Q: The target is an acylphosphatase from Bacteroidales, with this sequence: MEKRFQIYISGNVQRVGFRHQAFQQAKLSGIRGKAMYIDRGLLIEAEGDPEQLNFFVDWCRSGPDGCSIESFEVREMPPFHYTGFEIIHGVISSDSPVDSMIRS

The starting binder is a nanobody, numbered sequentially along its chain: QVQLQESGGGLVQAGGSLRLSCAASGITVSTNIVAWYRQTPGKQRERIAIIYSNGITNYVDSVKGRFTISRDDAKNTMYLQMNSLIPEDTAVYYCNLIPSGLTTGEDFWGRGTQVTVSS

This is the structural model for those sequences.
């Protein structure tokens, strides 16, 4: 049974290639979803096989070289049925609900 | 209750080798994320090697091919084999253990061990 996680990461996580490296890791693991910067961090949606998701979460906890992570939060969500992994460019306001940010 | 105990640091001539050890108690090395960091005076602590619970490793470019992270599950110990040392490798080396999965626990750190590489 596939699962979906919402992963919120704060700290020095912008301008370190986090979204691009998350995309590469997702492709290696068959993970679908989205990665986007928000006002104070990074929001990642990840959907796929539980074993591959667990490794993807662990990779996000460590992050790319040069980042520093101040907080790391993961929520399990009902499946959304993503078909690929997409980088959302720019910085999206964090005062919107997560599902609204992802859909728009 | 969780303790990380580093050993193996010291003075070595350039071109030499050292093996750092980090023995863990109160937590299992093989089921968590373990890493080595180093810090030189005036700089931030830098992660140089990492091994995930599934055995996948990664290294920063400056140590690739010279350093090897490993673990011995029976001894609950992780290692950093450091070969072809250069003076730029002089630093305090720290082991780091990050709980794997969805837990909200903090990282654990060793006290550090000094490595000094003389020319």
């Amino acid at each position: 049974m596939e699962k979906r996680f919402q992963i919120y990461i704060s700290g020095n996580v912008q301008r370190v290639g986090f979204r691009h490296q998350a995309f590469q890791q997702a492709k290696l693991s068959g993970i679908r979803g989205k990665a986007m910067y928000i006002d104070r961090g990074l929001l990642i949606e990840a959907e796929g096989d539980p074993e591959q998701l667990n490794f993807f979460v662990d990779w996000c906890r460590s992050g790319p070289d040069g980042c520093s992570i101040e907080s790391f939060e993961v929520r399990e969500m009902p499946p959304f049925h993503y078909t690929g992994f997409e980088i959302i460019h720019g910085v999206i306001s964090s005062d919107s609900p997560v599902d609204s940010m992802i859909r728009s | 209750q969780v303790q990380l105990q580093e050993s193996g640091g010291g003075l070595v001539q350039a071109g030499g080798s050292l093996r750092l050890s980090c023995a863990a108690s109160g937590i299992t090395v093989s089921t968590n994320i373990v890493a080595w960091y180093r810090q030189t005076p005036g700089k931030q602590r830098e992660r140089i090697a990492i091994i995930y619970s599934n055995g996948i490793t990664n290294y920063v470019d400056s140590v690739k091919g010279r350093f090897t992270i490993s673990r011995d599950d029976a001894k609950n110990t992780m290692y950093l084999q450091m070969n072809s040392l250069i003076p730029e490798d002089t630093a305090v080396y720290y082991c780091n253990l990050i709980p794997s999965g969805l837990t909200t626990g903090e990282d654990f750190w060793g006290r550090g061990t000094q490595v000094t590489v003389s020319s």

A: All structures and binding effects here are computed predictions, not measurements.

Q: What does I33V, in the binder's CDR1, do?

A: Predicted binding is improved, and this candidate becomes the working design. Valine is one carbon smaller than isoleucine but still rests against target D58, and the backbone of binder P99 gains a hydrogen bond to target R61. The trim may let CDR3 settle closer.

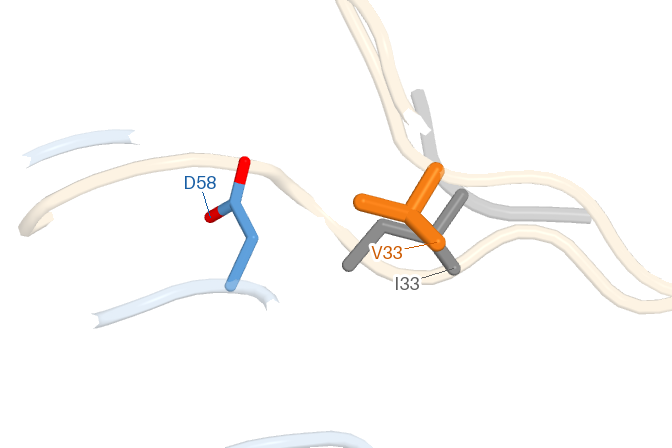
I33V beside target D58, with the old side chain gray, the new one orange and target residues blue. These views use one predicted model apiece and draw its polar contacts as dashes; the text goes by what most predictions agree on, which may be fewer bonds.

Q: How about S100E, in CDR3?

A: It is predicted to be very harmful, so serine stays. Serine hydrogen-bonds to D58 on the target helix, whereas the glutamate candidate has no reliable bound structure. A longer, negative side chain probably fits poorly beside that aspartate.

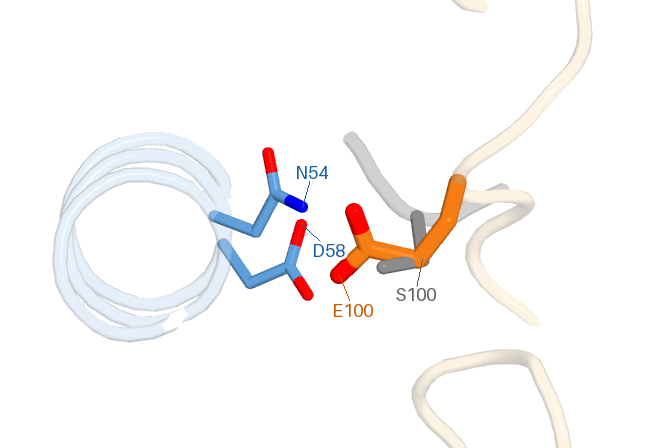
S100E overlaid on the earlier pose, with target N54 and D58.

Q: And L102D, further along that loop?

A: Predicted affinity is far lower, and the substitution is dropped. Leucine lies against F5 and V74 on the target's strands; with aspartate, the binder cannot be placed with confidence. Burying a charge against these hydrophobic residues is likely costly.

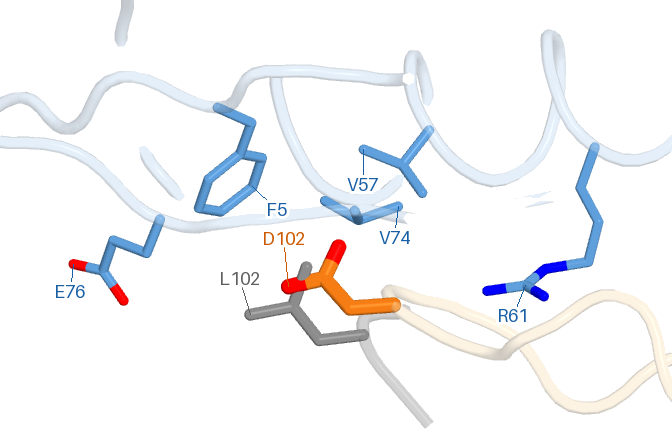
L102D overlaid on the earlier pose, with target F5, V57, R61, V74 and E76.

Q: What happens with I98K, near the start of CDR3?

A: It is predicted to boost binding greatly, and joins I33V in the working design. Isoleucine contacts target R61, while lysine lies against target S62. Binder R47 gains a hydrogen bond to that serine as binder Y52 loses one, and binder S100 gains one to target N54. The lysine forms no salt bridge, so the benefit may come from this rearrangement.

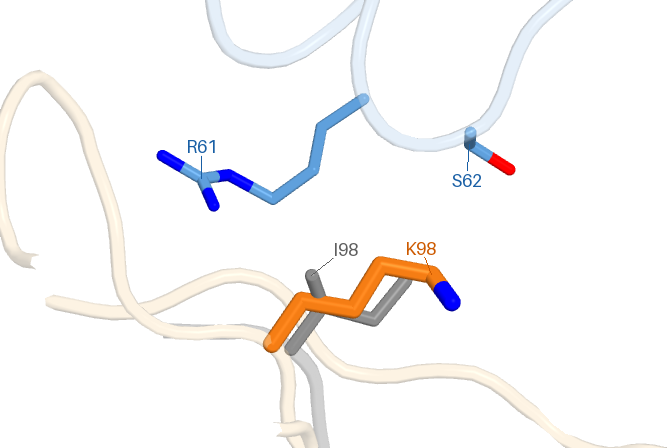
I98K with target R61 and S62.

Q: How does Y52W, in CDR2, fare?

A: This candidate is expected to be a weaker binder, so tyrosine is kept. Tyrosine spans target F55, D58 and W59, whereas tryptophan meets W59 and S62. Binder I56 loses target F55, and binder R47 loses its hydrogen bonds to the target backbone. The larger ring seems to unsettle its neighbours, despite new contacts from binder S53, L102 and T103.

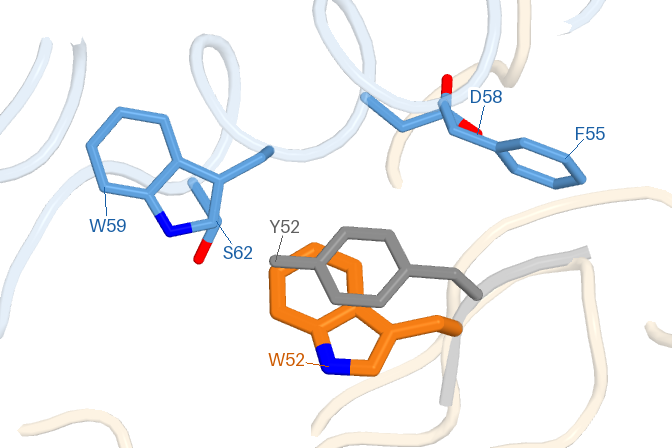
Y52W with target F55, D58, W59 and S62.

Q: What about L102P?

A: Predicted affinity is higher, and the working design now carries I33V, I98K and L102P. Proline keeps leucine's contact with target F5 but gives up V74. Binder K98 now touches target R61, binder T103 adds a hydrogen bond to it, and binder T104 meets target E73, though the bond from binder S100 to target N54 goes. Proline restricts the backbone, which may hold CDR3 in a shape that suits this surface.

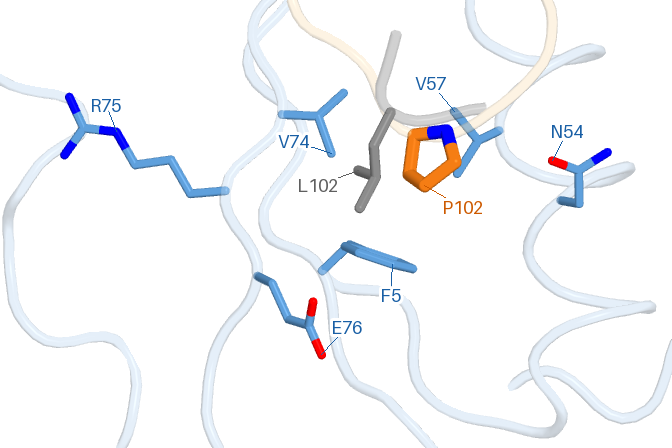
L102P with target F5, N54, V57, V74, R75 and E76.

Q: What comes of N54W, in the binder's CDR2?

A: Predicted binding is sharply reduced, and asparagine stays. It sits against target F55, while the tryptophan candidate has no dependable placement. An aromatic partner for phenylalanine is chemically plausible, but there may be no room for one this large.

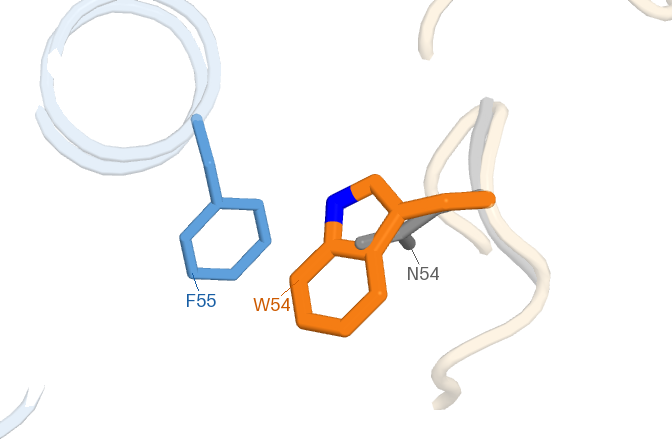
Binder N54W overlaid on the earlier pose, with target F55.

Q: And G101L, in CDR3?

A: Expect a much weaker binder; the working design keeps glycine. Its backbone hydrogen-bonds to target D58 and R61, and leucine trades those bonds for hydrophobic contact with target F5 and V57. Binder P99 and T103 also lose backbone bonds to R61, and binder P102 leaves F5. A new salt bridge from binder D107 to R61 apparently cannot make up for the disrupted network.

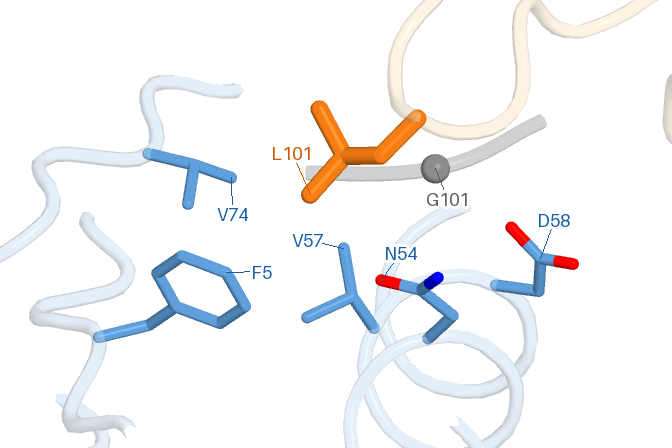
G101L with target F5, N54, V57, D58 and V74.

Q: What is the effect of S100Y?

A: It is predicted to diminish binding severely and is set aside. No trustworthy complex emerges to show what replaces serine's hydrogen bond to target D58. Tyrosine also has a hydroxyl, but its ring probably carries it too far out to do the same job.

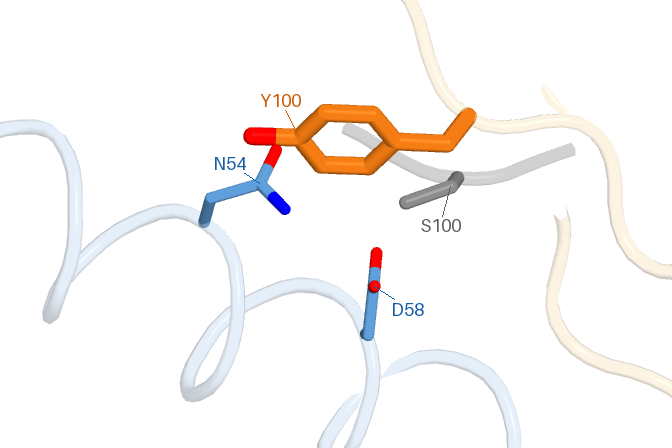
S100Y overlaid on the earlier pose, with target N54 and D58.

Q: How does P102V compare with the working design?

A: Its predicted affinity is lower, so proline remains. Valine reaches target V74 as well as F5, but binder T103 loses a hydrogen bond to target R61, and binder T104 loses its hold on target E73 and the V74 backbone. This suggests that proline's value lies in positioning the residues after it.

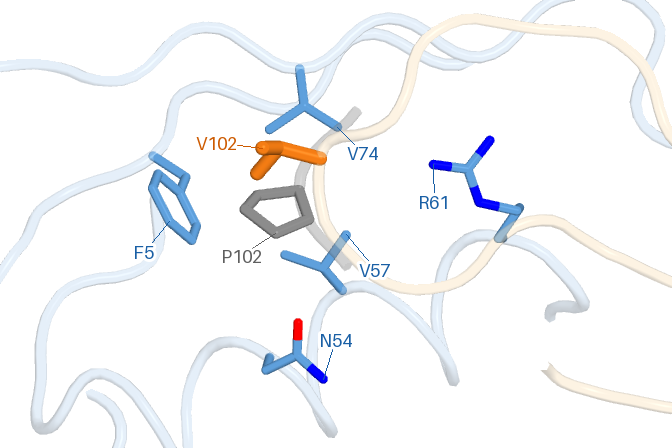
P102V with target F5, N54, V57, R61 and V74.

Q: What does S100I do?

A: Predicted binding is greatly reduced, and the candidate is dropped. Isoleucine cannot make serine's hydrogen bond to target D58 and leans on target R61 as the binder shifts position. Binder G101 loses its bond to D58 too, and binder P102 loses target F5. New links from binder S53 to D58 and binder D107 to R61 do not appear to compensate.

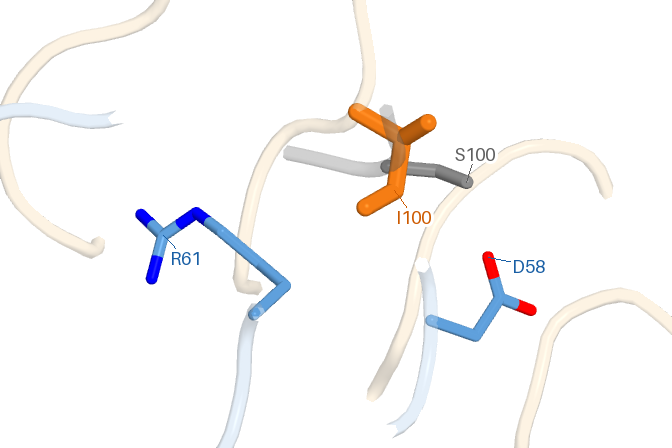
S100I with target D58 and R61, the old binder overlaid on the new pose.

Q: And G101R?

A: That substitution is predicted to be highly harmful, so glycine stays. Where glycine bonds through its backbone to target D58 and R61, arginine leaves the binding arrangement uncertain. It could in principle pair with D58, but a side chain here probably disturbs the loop's close approach.

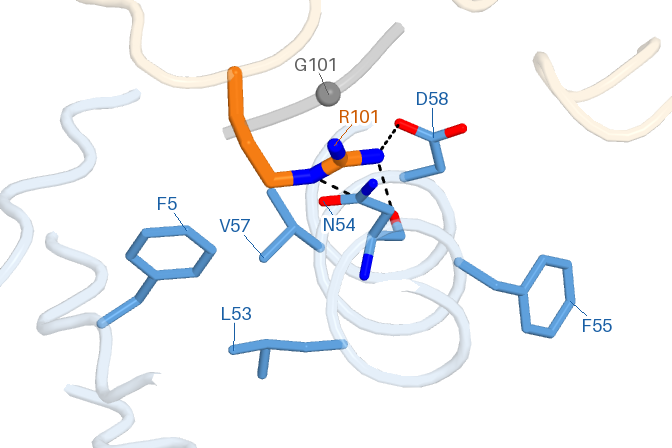
G101R with target F5, L53, N54, F55, V57 and D58.

Q: What about I50A, in CDR2?

A: Predicted affinity is much lower, and isoleucine is retained. It only grazes target S62, and alanine makes no lasting target contact. Yet binder R47 loses its salt bridge with target D65 and its bond to the G63 backbone, and binder K98 leaves target S62, although binder P102 gains target V74. Isoleucine may brace the side chains that do the binding.

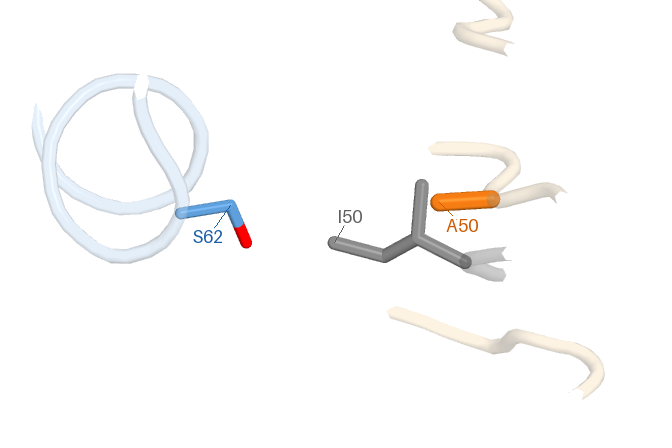
I50A with target S62.

Q: How does P99N, in CDR3, turn out?

A: This is expected to be a far weaker binder and is not carried forward. Proline's backbone accepts a hydrogen bond from target R61, while the asparagine candidate gives no convincing complex. Asparagine has the same backbone carbonyl, so lost loop rigidity is a possible cause.

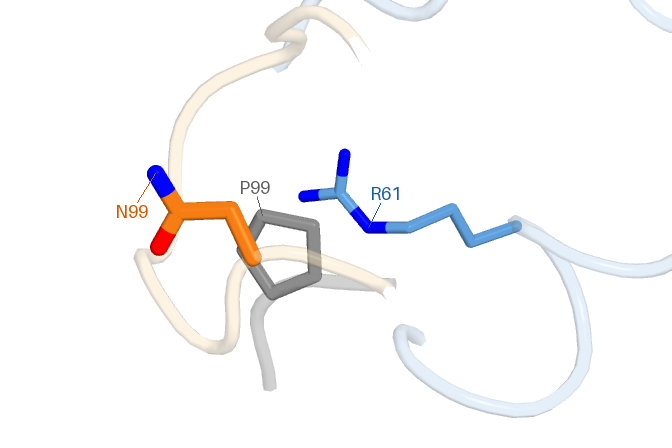
P99N overlaid on the earlier pose, with target R61.

Q: And P99V at the same position?

A: It is predicted to diminish binding, so proline stays. Valine loses the backbone bond and only brushes target R61. Binder G105 loses its bonds to target R61 and F72, while binder S100 and G101 gain bonds to target N54. Branched valine restricts the backbone more than asparagine does, perhaps explaining the smaller penalty.

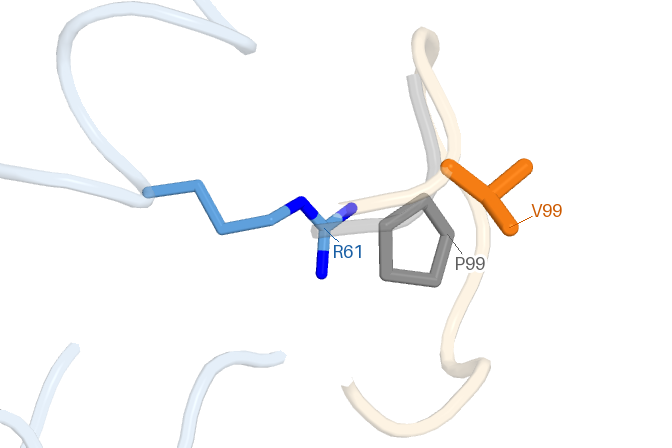
P99V with target R61.

Q: What happens with V33R, in CDR1?

A: Predicted binding is heavily reduced, and the working design keeps valine. Valine fits against target D58, but with arginine the binder's position is unresolved. Although the charges are complementary, the site seems to have room only for something compact, consistent with valine outdoing isoleucine.

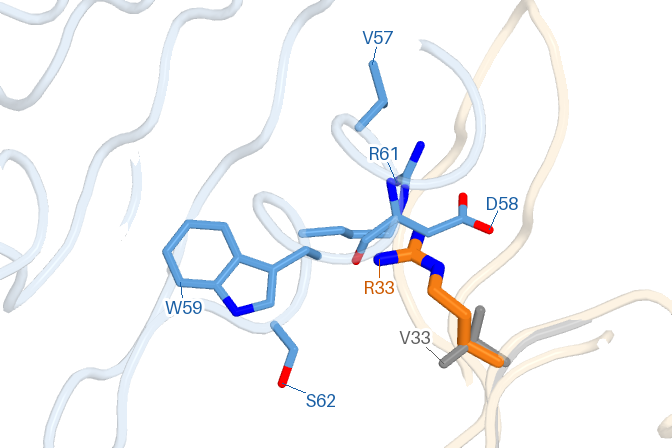
V33R overlaid on the earlier pose, with target V57, D58, W59, R61 and S62.

Q: What does Y52D do?

A: It is predicted to be very harmful and is discarded. Tyrosine covers target F55, D58 and W59, whereas no reliable placement emerges with aspartate. Removing the ring and putting a negative charge near D58 could both contribute.

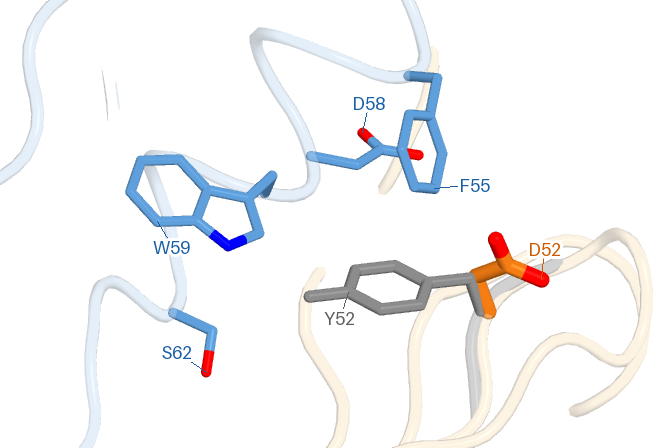
Y52D overlaid on the earlier pose, with target F55, D58, W59 and S62.

Q: How about G101Y?

A: Predicted affinity is lower, so glycine remains. Tyrosine keeps the backbone bond to target D58, loses the one to R61, and lies against target F5, N54, V57 and V74. Binder D107 gains a salt bridge with R61, but binder R47, K98 and P102 lose links to target S62, R61 and F5, respectively. The surviving D58 bond and the ring's broad contact may explain why it costs less than leucine or arginine.

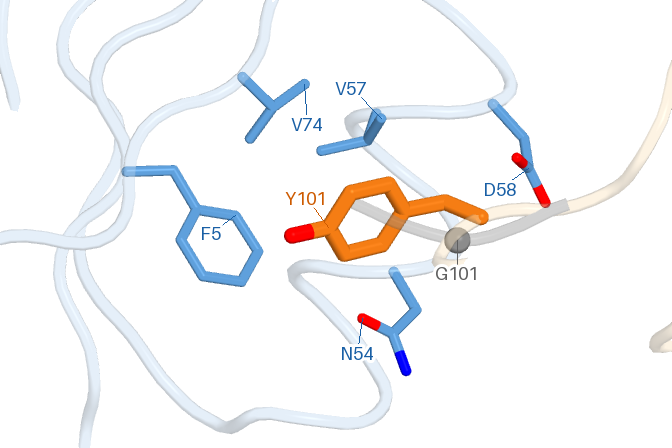
G101Y with target F5, N54, V57, D58 and V74.

Q: Which design comes out best overall?

A: The one with I33V, I98K and L102P. It is expected to be a much stronger binder than the starting nanobody, though confidence in its modelled interface is only moderate.

Its sequence is: QVQLQESGGGLVQAGGSLRLSCAASGITVSTNVVAWYRQTPGKQRERIAIIYSNGITNYVDSVKGRFTISRDDAKNTMYLQMNSLIPEDTAVYYCNLKPSGPTTGEDFWGRGTQVTVSS

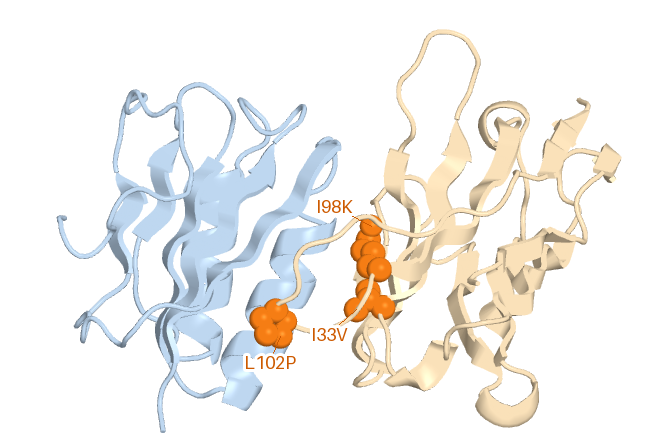
The final complex, with the target pale blue, the binder pale orange and the side chains changed by I33V, I98K and L102P as orange spheres.

Q: What does this target want from a binder?

A: The predictions favor a precisely shaped CDR3 that hydrogen-bonds to D58 and R61 on the target helix, largely through its backbone. In the binder, that means proline at 99, a small hydrogen-bonding serine at 100, glycine at 101 and proline at 102 against target F5. Binder T103 to G105 extend the network to target R61 and the strand from F72 to V74, and lysine is preferred to isoleucine at binder position 98.

Around that loop, they favor a compact valine at binder position 33, tyrosine at 52 across target F55, D58 and W59, and asparagine over tryptophan at binder 54. Binder R47 supplies the salt bridge to target D65, apparently supported by binder I50.

They disfavor acidic substitutions near target D58 or the F5 and V74 patch, extra bulk at binder positions 33, 52, 54, 100 and 101, and replacing either CDR3 proline. New hydrophobic contacts are not predicted to pay off when they cost the loop its hydrogen bonds to target D58 and R61.